Mutating a nanobody against a DUF6504 protein

The target was a DUF6504 domain-containing protein from an Anaerolineae bacterium, and the sequence used may represent a single domain.

Target sequence: MTDIEYFNDPIALMVTINAMGEVSPRQFDWRDQQYTIVSVGRQWQTEDGRHVLVEIPNGDRFELHLDRADLRWRIIKAWRTLAAV

Starting nanobody (VHH): QVQLQESGGGLVQAGGSLRLSCAASGTIDKIFIMGWYRQAPGKERELVASITSGGITDYADSVKGRFTISRDNAKNTVYLQMNSLKPEDTAVYYCAVVVIQWRGGLVLENYWGQGTQVTVSS

Here is the predicted structure of the unmutated complex.
Amino acid sequence: MTDIEYFNDPIALMVTINAMGEVSPRQFDWRDQQYTIVSVGRQWQTEDGRHVLVEIPNGDRFELHLDRADLRWRIIKAWRTLAAV
Amino acid sequence: QVQLQESGGGLVQAGGSLRLSCAASGTIDKIFIMGWYRQAPGKERELVASITSGGITDYADSVKGRFTISRDNAKNTVYLQMNSLKPEDTAVYYCAVVVIQWRGGLVLENYWGQGTQVTVSS
């Protein structure tokens, strides 16, 4: 069971840099937990900044946002399995 | 551990030009984003222009066609060429950088300059 949760939480972001110099998210720290990114999905630009969809090993997905106004990364949405299990 | 030194601000008449510079120094593995923000009295800080390490630029609508951002990666320096200046461009201009640092992995860290005053008289 997946529900959409909305946030505006700053995160610490670890990245990788490929041979072409392209930067990609690898791991984020959120609310005192580390989340390893196993897949980077859709990326897009808006007037508010850059958006990136990421997936962690349990299949949960997060929308990460590089805020154009302050250059800080935040989680703004999550598609998580709720504790109905 | 990263210091930003802004220069090039000042007083200029409307229609004039200024060129802002910002040099980043200190312990830096790589600079991912460099940019310029501004804050006028009584207003929130806003983006003016930014440029990624790959050369992708982003401009506020209010400055498109008048301002040009560029960077010199060898000098870790970002420039803002401001042409056709208007009184509404009056603000403190802040340099900002997003750096990549090794902290047992590559981590993004933000740094901000102290700001430089730009005043455009009518």

The site comprised the target's strand residues L13, M14, V15, I17, G21, V23, L66, L71, R72 and W73, mostly hydrophobic, and its loop residues R68, A69 and D70. Numbering runs sequentially along each chain rather than by an antibody scheme. All structures and binding outcomes were computed predictions, not measurements.

At the start, the nanobody's CDR3 formed backbone hydrogen bonds with the target strand carrying L13 and V15, while its framework and CDR2 met the target loop around R68. A script chose the mutations, all in the nanobody, and each variant was built from and compared with the best design so far.

1. S53L+N110S weakened predicted binding and was not kept. In CDR2, S53 had grazed target G21, while N110 in CDR3 had packed against target L71 and hydrogen-bonded to its backbone. Leucine adds bulk and serine shortens the reach, but the variant had no reliable pose, so neither effect could be examined.

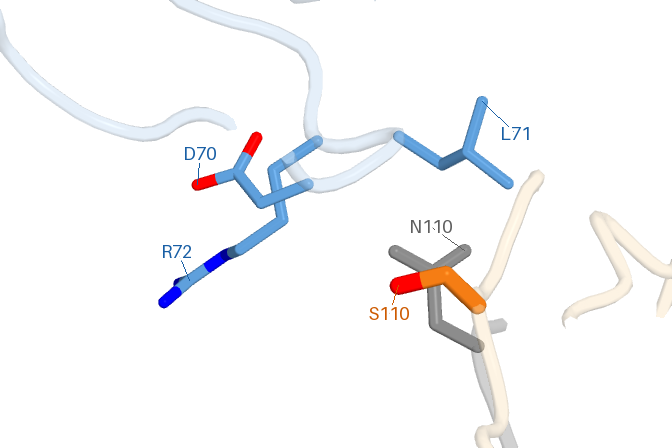
N110S beside target D70, L71 and R72, with the old side chain gray, the new one orange and target residues blue. Here and below, any dashes link polar atoms that lie close in one sampled model; the text goes by what most predictions agree on, which may be fewer bonds.

2. With D58Y+L108F, predicted binding was much weaker, and the pair was dropped. D58 in CDR2 had formed a salt bridge with target R68, and L108 in CDR3 had bonded to the backbone of target L13 while packing against V15 and W73. No dependable complex emerged. Tyrosine cannot supply the negative charge, and phenylalanine may have crowded the strand, so either could have been responsible.

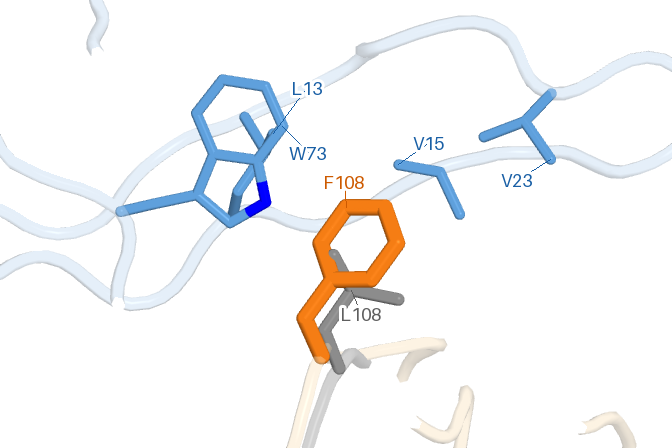
L108F with target L13, V15, V23 and W73.

3. A96P+L106F, both in CDR3, left predicted binding essentially unchanged, so the starting design stayed. Proline rested on target L71, which alanine had only brushed, but the nanobody's N110 stopped packing there. F106 preserved the leucine's backbone hydrogen bond with target V15 and its contacts with V15 and I17, suggesting room for an aromatic ring.

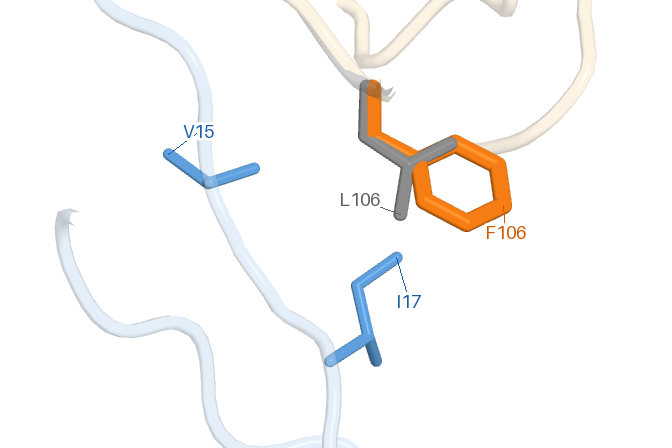
L106F next to target V15 and I17.

4. The CDR3 variant G104L+V107I+L108M was predicted to bind worse and was discarded. G104 had made no lasting target contact, V107 had lightly touched target L13 and M14, and L108 had lain against V15 and W73. Losing a flexible glycine or reshaping the strand-facing side chains might have disturbed the loop, but without a trustworthy pose the cause remained open.

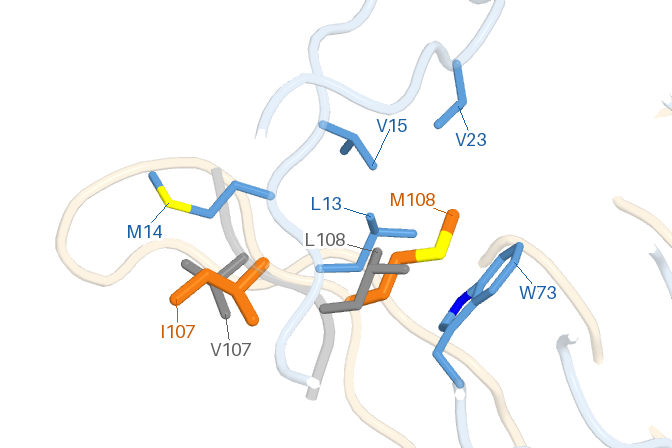
L108M and V107I with target L13, M14, V15, V23 and W73.

5. D29V was predicted to boost binding greatly and gave the new best design so far. Neither aspartate nor valine at this CDR1 position made steady contact with the target, so the contacts did not explain the gain. Removing the charge or changing the loop's preferred shape may have acted indirectly.

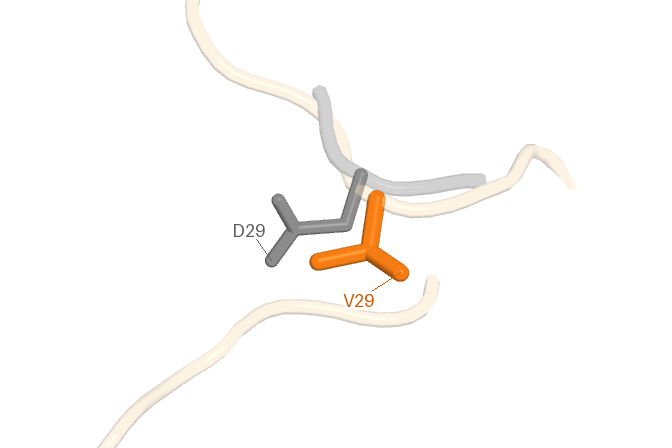
D29V, with no target residue close enough to be drawn.

6. With F32L+V98L+I100V the modelled interface improved, and all three were carried forward. In CDR1, L32 retained the phenylalanine's contact with target V23. In CDR3, the longer L98 packed against target L66 instead of L71, while the smaller V100 kept I17 but gave up V15 and V23. The nanobody's L106 also gained target T16. The hydrophobic side chains may have fitted better as a set, though none could be credited individually.

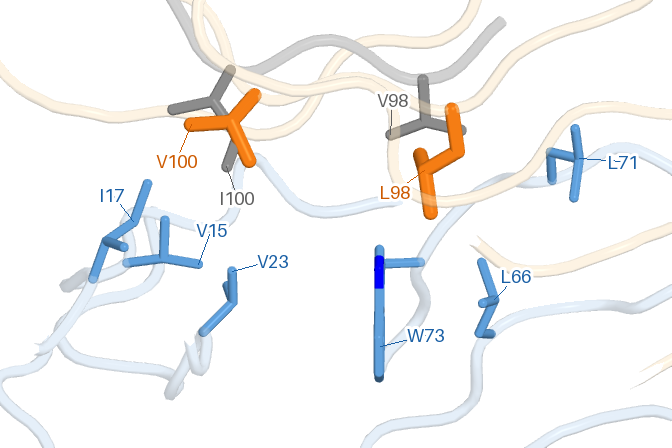
I100V and V98L among target V15, I17, V23, L66, L71 and W73.

7. V100I+Q101E made little difference to predicted binding and was not adopted. Isoleucine regained target V15 and V23 alongside I17, but the nanobody's L32 lost V23 and its L106 lost T16. Neither residue at CDR3 position 101 engaged the target consistently. The extra methyl group at 100 seemed to redistribute packing without a net benefit.

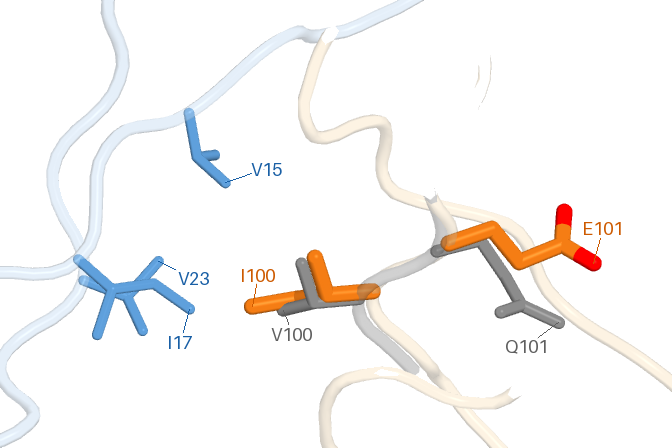
V100I and Q101E with target V15, I17 and V23.

8. Predicted binding was reduced by I33M, and isoleucine was retained. This CDR1 residue had packed against target L71, whereas methionine scarcely reached it, and a new contact between the nanobody's V100 and target V23 did not compensate. As a lone mutation, it suggested that a compact, branched side chain suited L71 better than a long, flexible one.

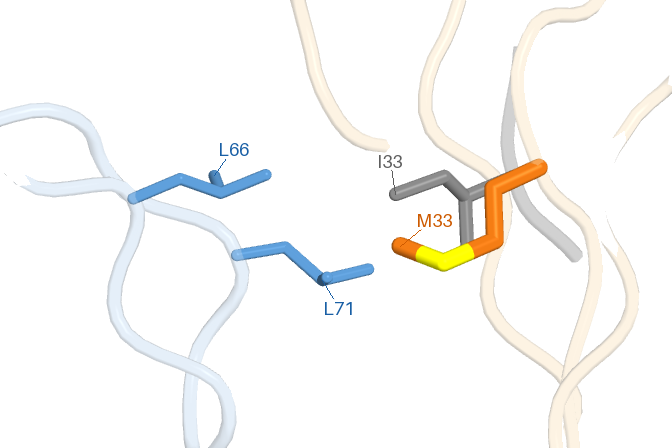
I33M near target L66 and L71.

9. W102R+L108V, both in CDR3, strengthened predicted binding and became part of the best design so far. Position 102 had no steady target contact before or after. V108 kept the backbone hydrogen bond with target L13 and the packing on L13, V15 and W73 that leucine had by then made. Elsewhere, the nanobody's K30 gained target I17 and its L98 gained L71, while its L32, V100 and L106 lost V23, I17 and T16, respectively. Valine's preference for strands or the removal of a possibly exposed tryptophan may have helped, but the two were not separated.

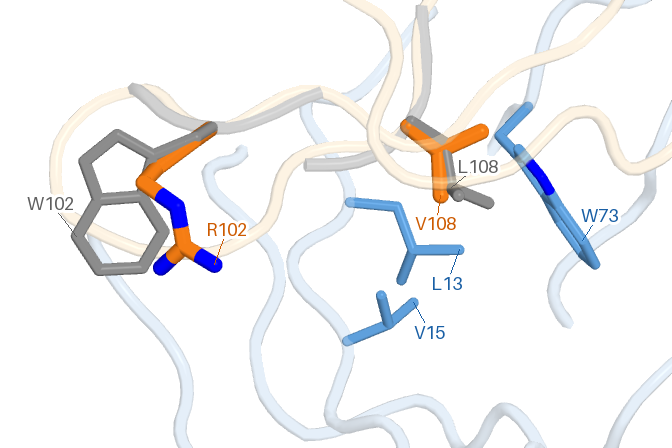
L108V and W102R with target L13, V15 and W73.

10. K30L+L106F was predicted to bind about as well as the best design so far and was set aside. K30 in CDR1 had packed against target I17 and V23, presumably through its long aliphatic stem, whereas leucine only skimmed V23. F106 again held the backbone bond to target V15 and the packing on V15 and I17, consistent with tolerance of a large hydrophobic residue there.

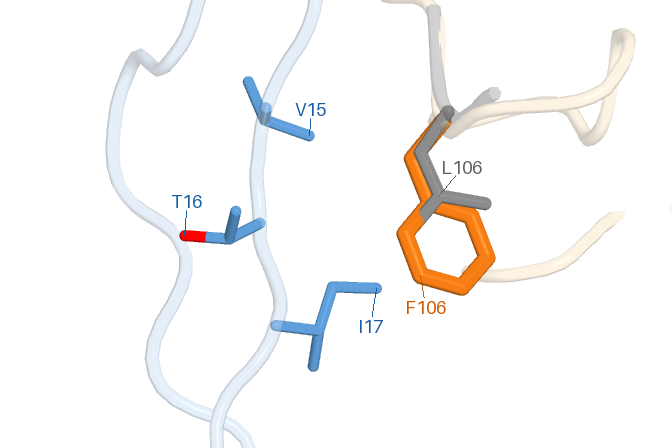
L106F beside target V15, T16 and I17.

11. Under L98F+L106Q the modelled interface deteriorated sharply, and neither mutation was kept. F98 added target W73 to L66 and L71, and Q106 retained the leucine's contacts. The nanobody's V100 regained target I17 and its N110 bonded to the backbone of D70, but its K30, I33 and V108 lost V23, L71 and W73, respectively. The ring may have displaced its neighbours, or the polar amide may have been poorly suited to target V15 and I17.

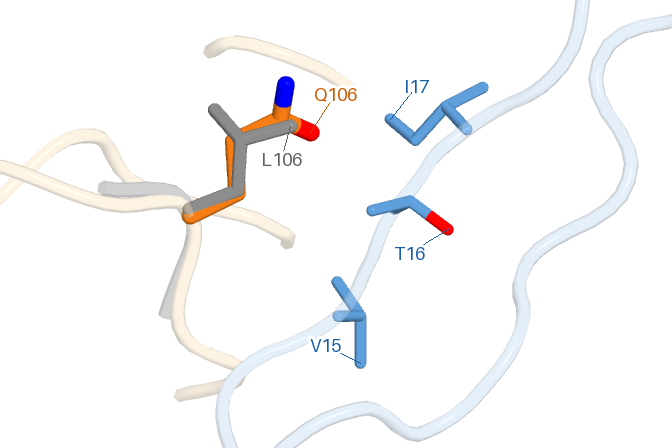
L106Q against target V15, T16 and I17.

12. D58E+L98K+L106I was predicted to bind far worse and was rejected. The original residues had supplied the salt bridge to target R68, the packing on L66 and L71, and the packing on V15 and I17, respectively. No credible pose was found. Placing a lysine charge between two target leucines was a plausible cost, although the longer acid at 58 and the altered branching at 106 could also have contributed.

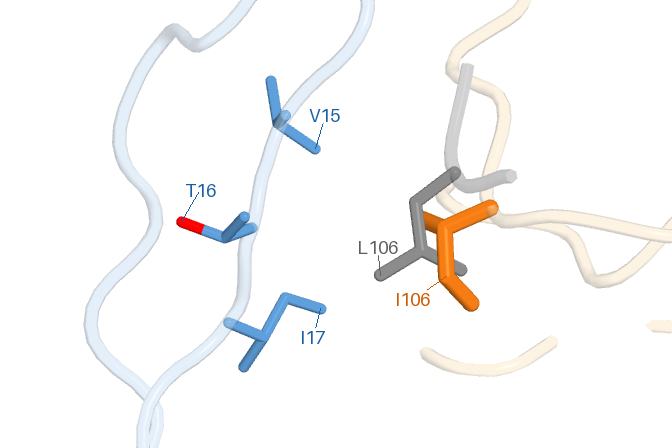
L106I laid onto the earlier design's pose, with target V15, T16 and I17.

13. After N110S alone, predicted binding was about the same, and asparagine stayed. Serine lost the hydrogen bond and packing with target L71, making only glancing contact with it and D70, and the nanobody's V108 ceased to pack on target L13. The asparagine's bond therefore appeared dispensable. This cast suspicion on S53L in round 1, although that round used an earlier design.

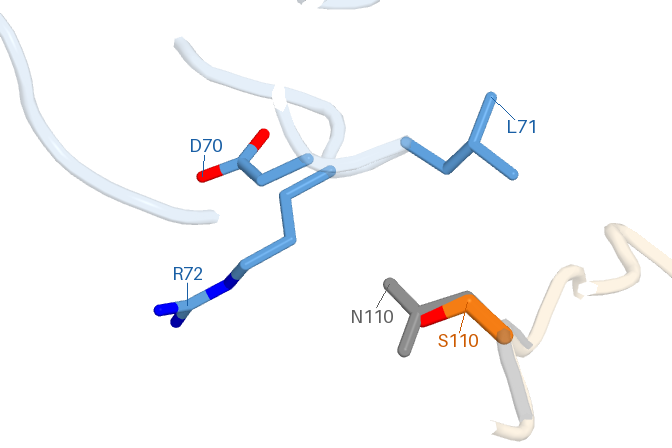
N110S with target D70, L71 and R72.

14. N110L likewise had no clear effect on predicted binding and was not taken forward. Leucine gave up the hydrogen bond but packed against target L71 and R72. The nanobody's D58 added packing on target R68, while its L98 lost L71 and its V108 lost V15 and W73. Position 110 thus seemed to accept polar and hydrophobic residues alike.

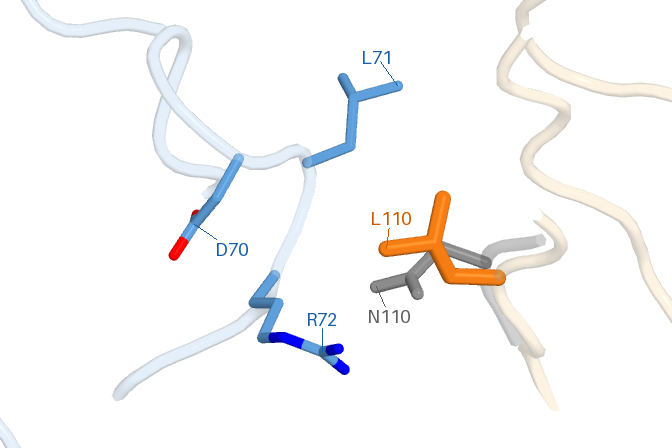
N110L alongside target D70, L71 and R72.

15. L98F+L106K was predicted to diminish binding severely and was abandoned. F98 again reached target W73 as well as L66 and L71. K106 kept the backbone bond and packing with target V15 but lost I17. As in round 11, the nanobody's V100 picked up I17 and its N110 bonded to the D70 backbone. Both variants combined a ring at 98 with a polar residue at 106, so their effects could not be disentangled.

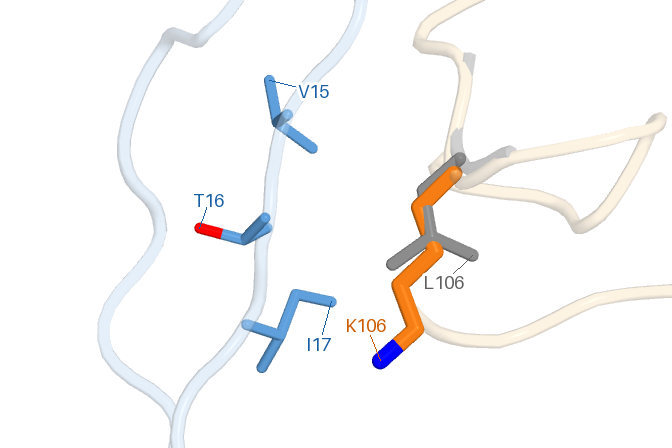
L106K next to target V15, T16 and I17.

16. For V97E+L98F+L106F, predicted binding was far weaker, leaving the best design so far in place. V97 in CDR3 had only brushed target L71, while L98 and L106 had covered the two hydrophobic patches described above. The variant could not be placed with confidence. Because F106 had been tolerated twice, the new charge at 97 or the ring at 98 was the likelier cause.

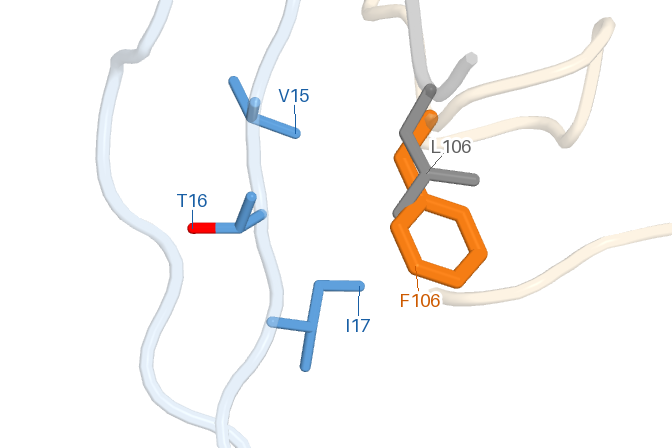
L106F with target V15, T16 and I17.

17. L106V reduced predicted binding and was not retained. Valine kept the backbone bond and packing with target V15 but no longer reached I17. The nanobody's K30 lost target V23, and its V108 lost packing on L13 and W73. New contacts from its V29 to I17, V100 to V23 and N110 to the D70 backbone did not offset this. Position 106 apparently needed enough length to span target V15 and I17.

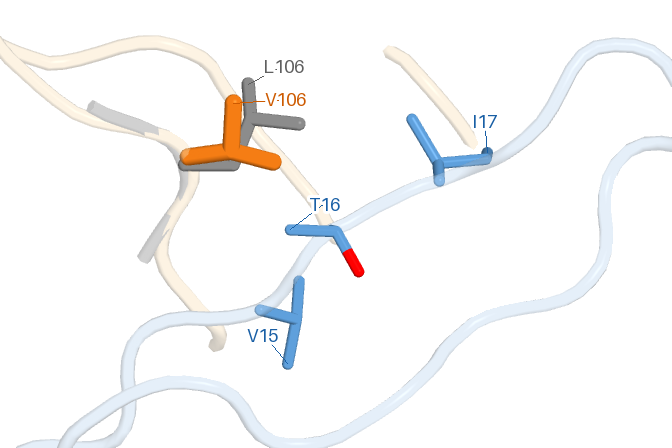
L106V near target V15, T16 and I17.

The best design overall came from round 9 and carried D29V+F32L+V98L+I100V+W102R+L108V. It had a confidently modelled interface and was predicted to bind far better than the starting nanobody.

Final sequence: QVQLQESGGGLVQAGGSLRLSCAASGTIVKILIMGWYRQAPGKERELVASITSGGITDYADSVKGRFTISRDNAKNTVYLQMNSLKPEDTAVYYCAVLVVQRRGGLVVENYWGQGTQVTVSS

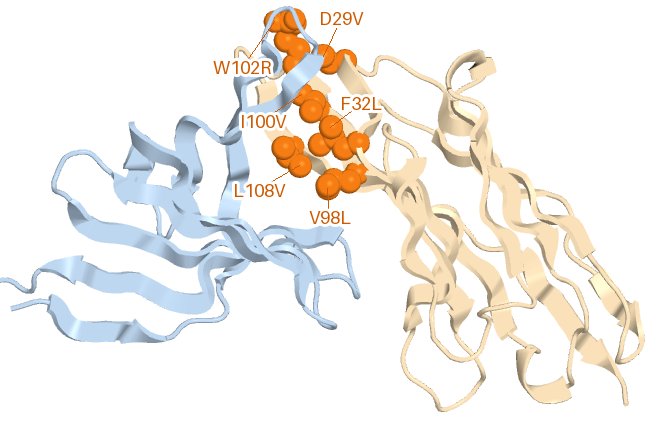
The whole final complex, with the target pale blue, the nanobody pale orange and the side chains that differ from the start as orange spheres.

Against this target, the predictions favored a CDR3 that paired with the target strand through backbone hydrogen bonds, from nanobody position 106 to V15 and from 108 to L13. Position 106 suited leucine or phenylalanine, large enough to cover target V15 and I17. A compact valine served at 108 against target L13, V15 and W73, with the nanobody's V100 and V107 resting on V15 and M14. Branched aliphatic residues suited the second patch, where the nanobody's I33 met target L71 and its L98 met L66 and L71.

The target loop was held by the nanobody's D58 salt bridge to R68, hydrogen bonds from its Y37 and Y59 to the same residue, and packing from its Y37, L47 and W112. These contacts were retained, though never tested singly. Position 110 was permissive, and valine was strongly favored over aspartate at 29 despite making no steady contact in the best design.

The clearest substitutions to avoid were methionine at 33 and valine at 106. Phenylalanine or lysine at 98, polar residues at 106, phenylalanine or methionine at 108 and replacements of D58 appeared only in variants with weaker predicted binding, but always alongside other mutations. Overall, the predictions favored hydrophobic side chains sized to fit with their neighbours over those that simply touched more of the target.